A nanobody and its variants against a thiol:disulfide interchange protein

Our starting design was a 123-residue nanobody that sat against loops and nearby helices of its target, a thiol:disulfide interchange protein from Comamonadaceae. Every structure and binding effect here was computed, and none was measured in an experiment.

The target sequence: MNLRRRLLLATCTWGATATMVHAQTRRDDVAGRFKKIEGFDFDKLPLQDAITLVHGNGKRRIAVFSDPRCGHCQRVDKDLKAIGNVTVHVFLYPVLGEESVAKVRNILCSARPAMNWEQWIEKGIDPGAPAGRCDASALQRNAALGKRYDVSGTPTLIFGDGTRVPGAIRAAWIEQLLDAADRPQPTS

The starting nanobody: EVQLVESGGGLVQPGGSLRLSCAASGFTVSGYRMSWVRQAPGKGLEWIGRIFVLGITFYNPSLESLVTISRDNSKNTLYLQMNSLRAEDTATYYCARTTSLSGFGPIEGLAYWGQGTTVTVSS

Modelled complex:
């Protein structure tokens, strides 16, 4: 919460000043802007209820709460794909209206939910109504999960270290937070 | 045509409780995000809370312990339960339907409003 930078003026001002400004700017601007969920453990997320997308080598990880009719969700999806080297767990969170609920049921109940989610969010291709009965109970579990993590809107991004970002942010900031969350954490 | 009619306002003593109602017509309340908002005399709009299509609720953190939003789908009616009322809760209370395309903002995208019901908290 203290965003004020220390000004360290040494006896040699030219080279040292430029180097220190670059290092401080990179570290201070992103990592300190967002709260972390207390006691968060990414491995305890109910990933069976998410659509999982693997981009590039998939080594970094993120959870995204997303509504199919949310325009900022479309931008985050596009940005994550362009960033690459990330596994994205999309918890479908149809909170904008009954059309969103219907769209999510159609996607979750389709033969290929991940493919149909991508076709919808990227291209607007509707998978259509499912044939017959479908267990869409993941919808209610995702709603409960979102309440638990204070997901009051979409998109909401949750990084591997528990950093919670309400809303869309610039792609460069997403990547910096992915890298920060991927670093080995000291115990305690 | 979409209509929202708030009722249940009135005079209440400090420490008291009150339940406001919002009767909807022209649409089904369970199909949309619905919000409660208030405006104290001479003040701007203050968001109270929201109920989402799947029934989950979110509240203004300053009010969370004092309010509960619910709905009765058989009556197509939204409710606001308020407890431990104080003079500062004196306001006109509105229910509103959020547009399906709105983003985050607490008041963002409130397209259909009622005329409001006035709550006065006074000894």
């Amino acid at each position: 919460m203290n965003l004020r930078r220390r000004l360290l003026l040494a006896t040699c001002t030219w080279g040292a000043t430029a180097t220190m400004v670059h290092a401080q700017t990179r570290r201070d601007d992103v990592a300190g802007r967002f709260k972390k969920i207390e006691g968060f453990d990414f491995d305890k997320l109910p990933l069976q209820d998410a659509i999982t997308l693997v981009h590039g080598n998939g080594k970094r990880r993120i959870a995204v709460f997303s509504d199919p009719r949310c325009g900022h969700c479309q931008r985050v999806d596009k940005d994550l794909k362009a960033i690459g080297n990330v596994t994205v767990h999309v918890f479908l969170y149809p909170v904008l209206g009954e059309e969103s609920v219907a769209k999510v049921r159609n996607i979750l109940c389709s033969a290929r939910p991940a493919m149909n989610w991508e076709q919808w969010i990227e291209k607007g291709i509707d998978p259509g109504a499912p044939a017959g009965r479908c267990d869409a109970s993941a919808l209610q579990r995702n709603a409960a999960l979102g309440k638990r993590y204070d997901v009051s809107g979409t998109p909401t991004l949750i990084f591997g270290d528990g950093t919670r970002v309400p809303g869309a942010i610039r792609a460069a900031w997403i990547e910096q937070l992915l890298d920060a969350a991927d670093r080995p954490q000291p115990t305690s | 045509e979409v209509q929202l009619v708030e009722s249940g306002g009135g005079l209440v003593q400090p420490g008291g409780s009150l339940r406001l109602s919002c009767a909807a017509s022209g649409f089904t309340v369970s199909g949309y995000r619905m919000s409660w908002v208030r405006q104290a005399p001479g003040k701007g709009l203050e968001w109270i809370g929201r109920i989402f299509v799947l029934g989950i609720t979110f509240y203004n953190p300053s009010l969370e312990s004092l309010v509960t939003i619910s709905r009765d789908n058989s009556k197509n009616t939204l409710y606001l339960q308020m407890n431990s009322l104080r003079a500062e809760d004196t306001a006109t209370y509105y229910c509103a339907r959020t547009t399906s395309l709105s983003g985050f903002g607490p008041i963002e995208g409130l397209a259909y409003w009622g005329q409001g019901t006035t709550v006065t908290v006074s000894s």

Residues were numbered sequentially along each chain, without an antibody scheme. The nanobody's CDR2 made most of the contacts: F52, V53, L54, I56 and F58 covered a patch including target Y93, V95, A143 and K147, while the T57 backbone hydrogen-bonded to that lysine. In CDR1, G31 shared a backbone hydrogen bond with target E98, and R33 leaned on target V95. From CDR3, F104 reached target S152 through P155, along with P166 and G167. Each round compared a variant with the parent sequence, meaning the best design up to that point.

Round 1. We begin with F58Q in CDR2, where the phenylalanine lay against target K147, D150, V151 and S152. Predicted binding was far weaker, and the variant could not be placed reliably. Although those neighbors were mostly polar, their carbon atoms and backbone probably suited a broad ring better than a flexible amide.

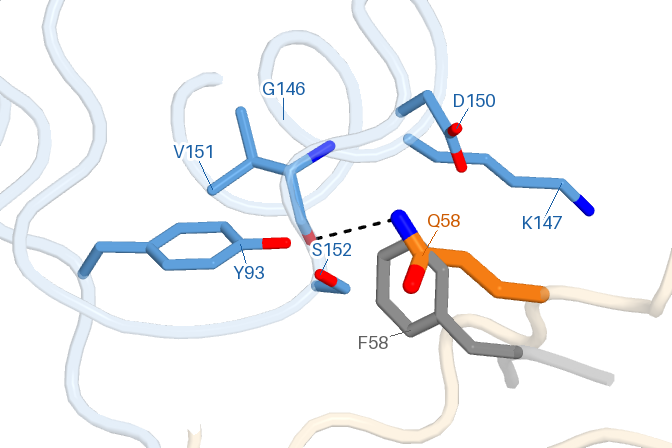
F58Q is shown with the old side chain gray, the new one orange and target residues, including K147, D150, V151 and S152, blue. In every panel, a dashed line is a polar contact in that particular model; only those that persist from model to model count as bonds in the text.

Round 2. V53W enlarged a CDR2 valine that touched target G97 and V101. Predicted affinity decreased sharply. No dependable binding arrangement emerged, plausibly because an indole was too bulky for a spot so near the target backbone.

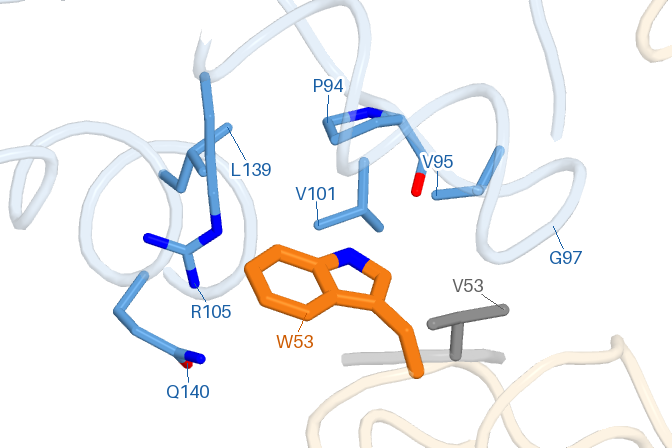
V53W is overlaid on the earlier design's pose, near target V95, G97 and V101.

Round 3. R33Y/I56W/F58E/S100D changed all three CDRs. R33 had contacted target V95, I56 target Y93 and A143, and F58 the patch around target D150, while S100 grazed target L96. The combination greatly underperformed in silico, with no trustworthy pose. Putting a negative charge near D150 in place of a ring may have contributed, but the mutations' effects could not be separated.

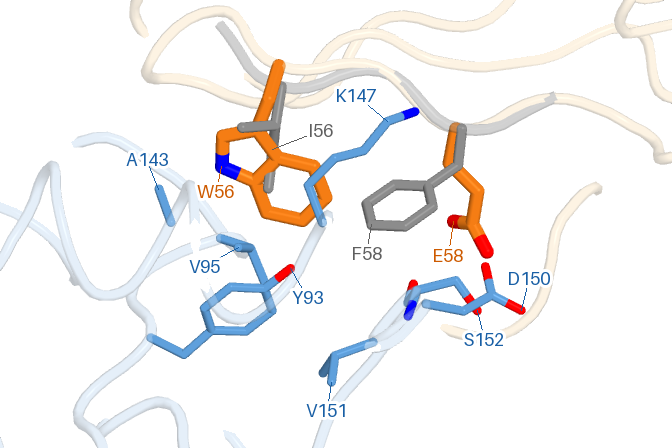
I56W/F58E is overlaid on the earlier design's pose, beside target Y93, A143, K147 and D150.

Round 4. I56L moved the branch point of the CDR2 side chain resting on target Y93 and A143. This was expected to hurt binding badly, and the complex became uncertain. Since leucine and isoleucine share their size and greasiness, shape was the likely issue.

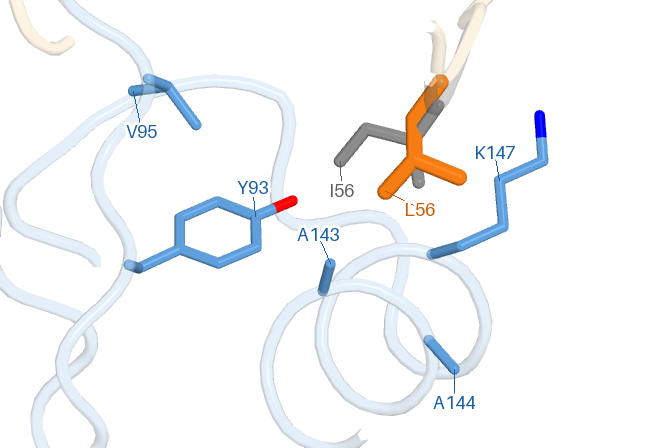
I56L appears with target Y93, V95, A143 and K147.

Round 5. S100D, now alone, put an acid in CDR3 where serine had brushed target L96. Predicted affinity was essentially unchanged, so the parent sequence stayed. Aspartate also only skimmed L96, perhaps too loosely for its charge to matter, and binder V53 lost contact with target V101.

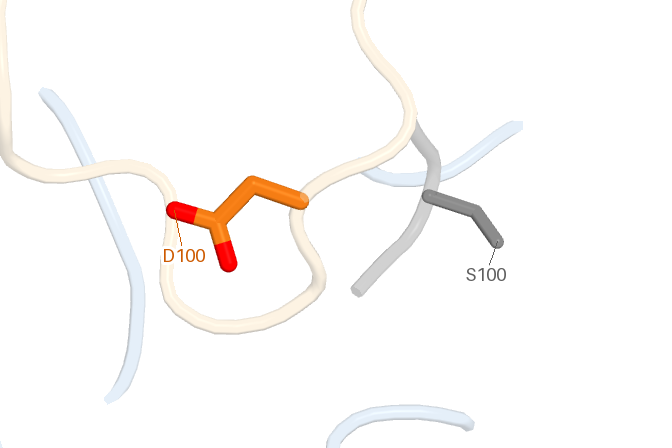
S100D is shown with the old binder overlaid on the new pose and no target residue close enough to draw.

Round 6. Next door, L101H replaced a leucine in marginal contact with target R69. Predicted binding held about level, and the mutation was not kept. Histidine grazed target L96 instead, and binder V53 again left target V101. Neither leucine nor histidine seemed to contribute much in this pose.

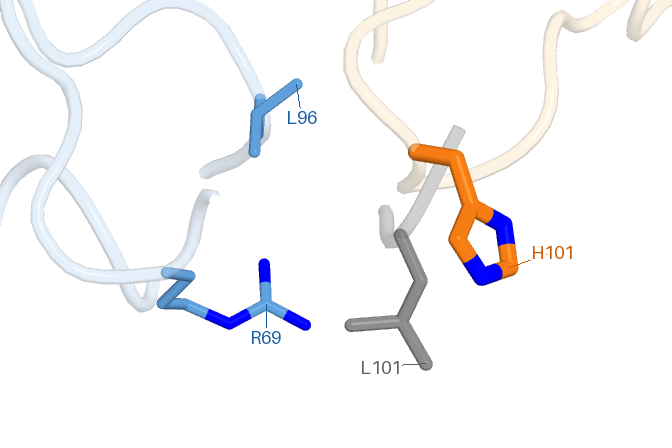
L101H is drawn with target R69 and L96.

Round 7. Back in CDR2, I56F offered target Y93 and A143 a ring in place of the isoleucine they had touched. It was predicted to diminish binding severely, leaving no credible placement. Taken with leucine's result, this suggested a snug site suited to isoleucine's branching close to the backbone.

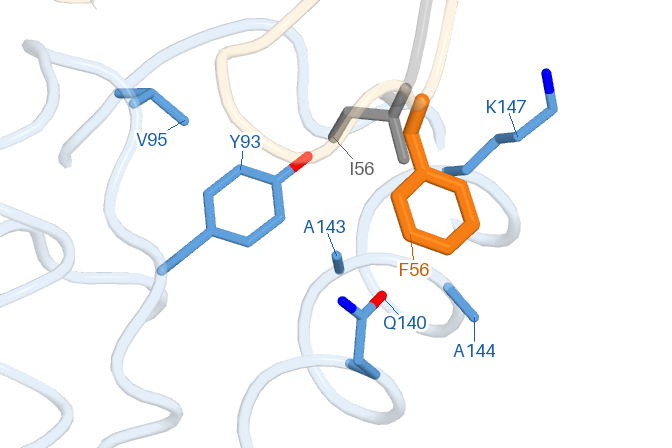
I56F appears among target Y93, Q140, A143 and K147.

Round 8. Y32Q exchanged a CDR1 tyrosine that had no lasting contact with the target. Predicted affinity increased, and this variant became the parent sequence. Glutamine made no regular contact either, and binder V53 lost touch with target V101, so the contacts did not explain the gain.

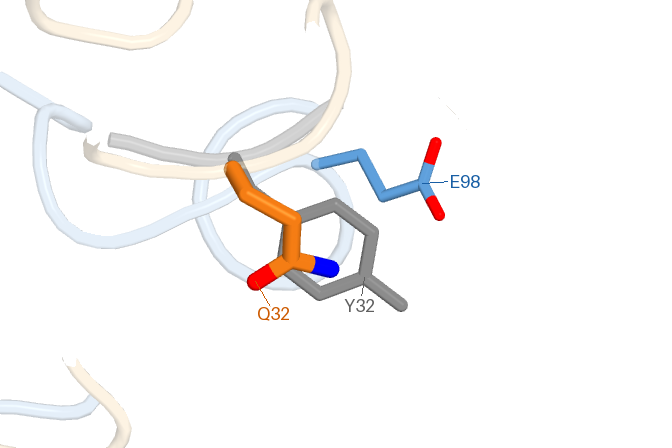
Y32Q is shown with target E98.

Round 9. G31A added a methyl group to the CDR1 glycine whose backbone bonded to that of target E98. The variant roughly matched the parent sequence in silico and was set aside. Alanine preserved the bond and also nestled against E98, apparently too small an addition to count.

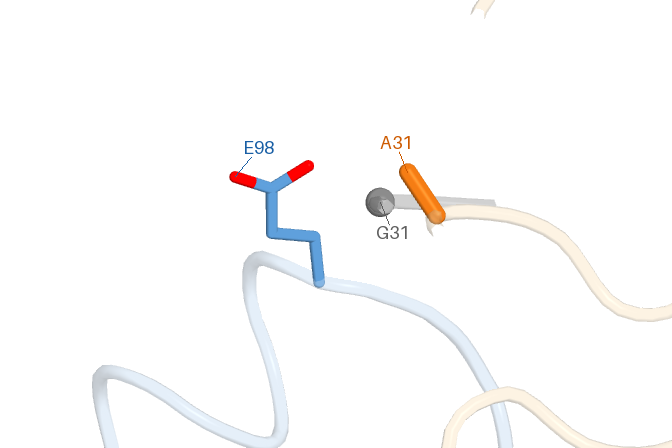
G31A is drawn beside target E98.

Round 10. F58L put a smaller hydrophobic residue where the ring met target K147 and D150 through S152. Predicted binding was much weaker, and no reliable complex resulted. With glutamine and leucine both falling short, the position probably depended on the ring's size and flatness.

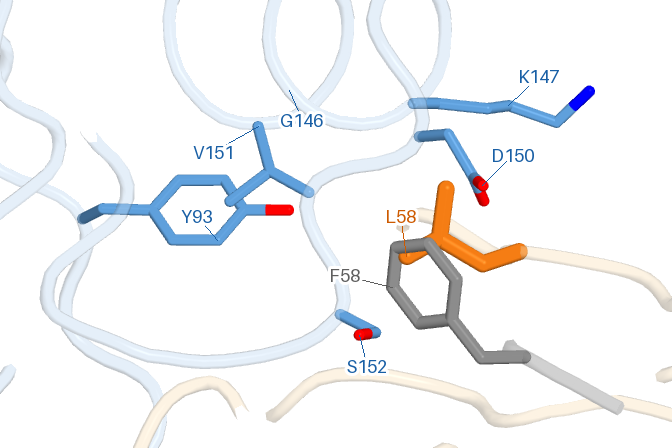
F58L appears with target K147, D150, V151 and S152.

Round 11. P106D replaced a CDR3 proline that had no consistent partner on the target. The mutation was predicted to boost binding and joined Y32Q in the parent sequence. Aspartate found no steady partner itself, but binder G103 gained a backbone-to-backbone hydrogen bond with target T154, and binder V53 regained target V101. Removing proline's constraint may have let the loop settle closer.

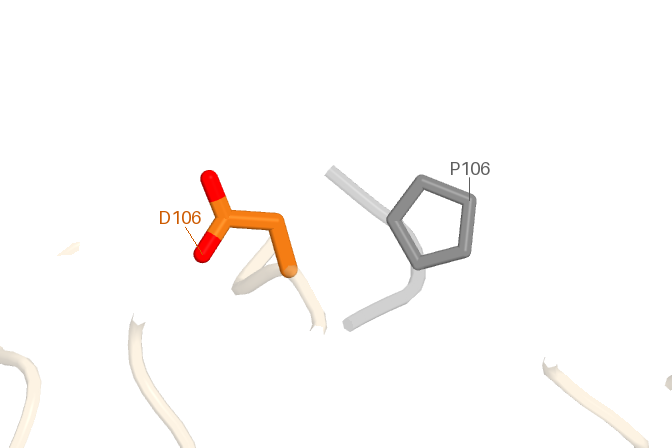
P106D is shown with no target residue near enough to draw.

Round 12. S100Q lengthened the CDR3 serine that lightly touched target L96. Here predicted affinity decreased steeply. Glutamine held no stable contact, both interactions gained in the previous round disappeared, and binder F104 lost target P155. In this setting, the longer side chain may have displaced the loop.

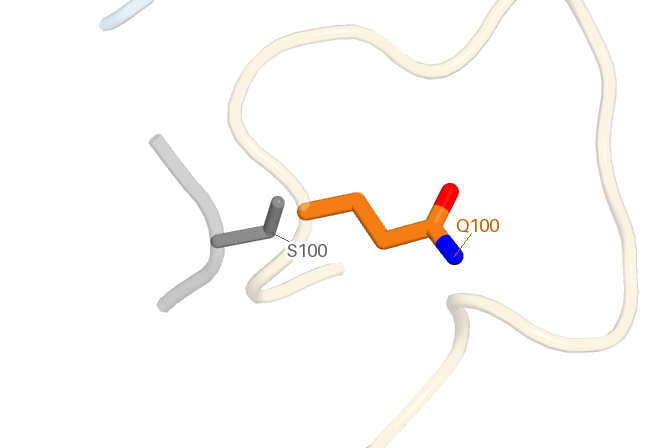
S100Q is shown without target residues, none being within drawing range.

Round 13. S30D/R33S/S100Q/G105D altered CDR1 and CDR3 together. S30 and G105 had no persistent contacts, R33 by now only brushed target V95 and L96, and S100 grazed L96. This variant outperformed the parent sequence in silico and replaced it. The nanobody shifted: S33 lay against target L96 and bonded to it backbone to backbone, while Q100 met target C70 and hydrogen-bonded to the backbone of target G71. Neither aspartate engaged the target steadily. Binder F52 gained target Y93, V53 traded target V101 for contact and a backbone bond with V95, and L54 left target P94 and A143. Perhaps the smaller residue at 33 allowed a pose that accommodated glutamine, which alone had been expected to hurt, but no single mutation could be credited.

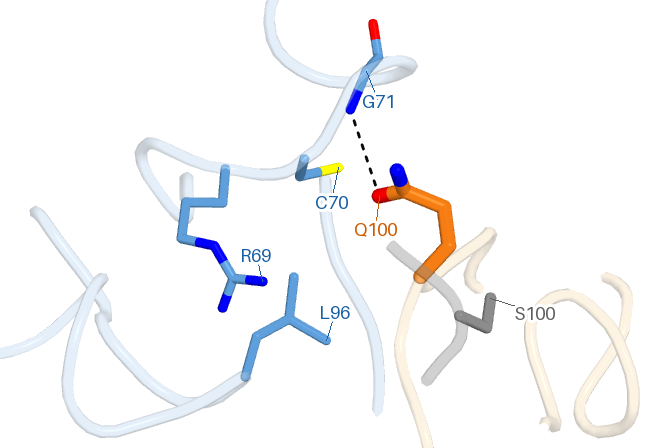
S100Q appears with target R69, C70, G71 and L96.

Round 14. S33D placed an acid at the CDR1 serine that touched and hydrogen-bonded to target L96. Predicted binding became far weaker, with no convincing pose. A carboxylate was probably costly to bury against a leucine and its backbone.

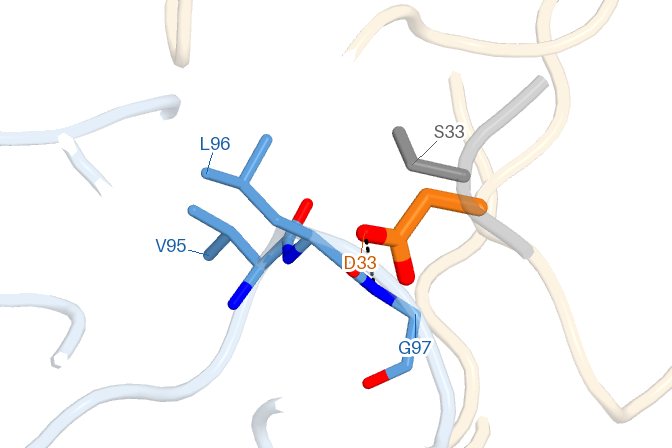
S33D is drawn with target V95, L96 and G97.

Round 15. L101Y enlarged the CDR3 leucine, which now rested against target L96, G153 and T154. The variant underperformed in silico and was dropped. Tyrosine kept L96 and G153, and its backbone hydrogen-bonded to target H72, but it lost T154, while binder L54 lost target V101. The added bond may not have repaid the poorer fit.

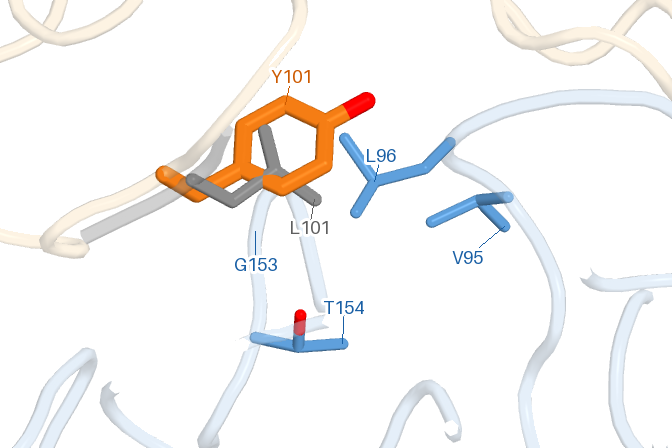
L101Y appears with target V95, L96, G153 and T154.

The highest-ranked design was therefore that of round 13, carrying S30D/Y32Q/R33S/S100Q/G105D/P106D. Its predicted binding was far stronger than the starting design's, and its interface was modelled with confidence.

Its sequence: EVQLVESGGGLVQPGGSLRLSCAASGFTVDGQSMSWVRQAPGKGLEWIGRIFVLGITFYNPSLESLVTISRDNSKNTLYLQMNSLRAEDTATYYCARTTQLSGFDDIEGLAYWGQGTTVTVSS

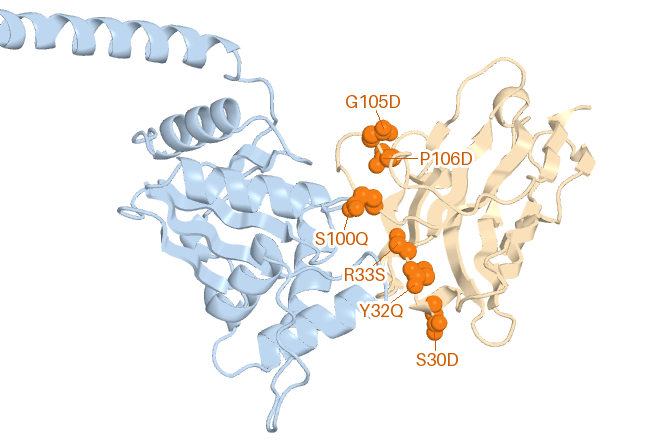
The whole final complex shows the target in pale blue and the binder in pale orange, with side chains that differ from the start as orange spheres.

So what did this target want? The predictions favored a closely fitted hydrophobic CDR2: phenylalanine at 58 against target K147 and D150 through S152, isoleucine at 56 against target Y93, and a compact valine at 53 beside target V95 and G97. Binder F52 and L54 extended that surface, and F104 covered target F34 and P166 through I169, though these three were never varied.

They also favored backbone hydrogen bonds from binder 31, 33 and 53 to target E98, L96 and V95, with a small, neutral serine at 33 in the final pose. That pose suited leucine at binder 101 and glutamine at 100, the latter only with its accompanying mutations. Away from direct contact, glutamine at 32 and aspartate at 106 were preferred to tyrosine and proline. The changes to avoid, according to the predictions, were removing the ring at binder 58, reshaping 56, putting bulky aromatics at 53 or 101, and placing an acid at 33.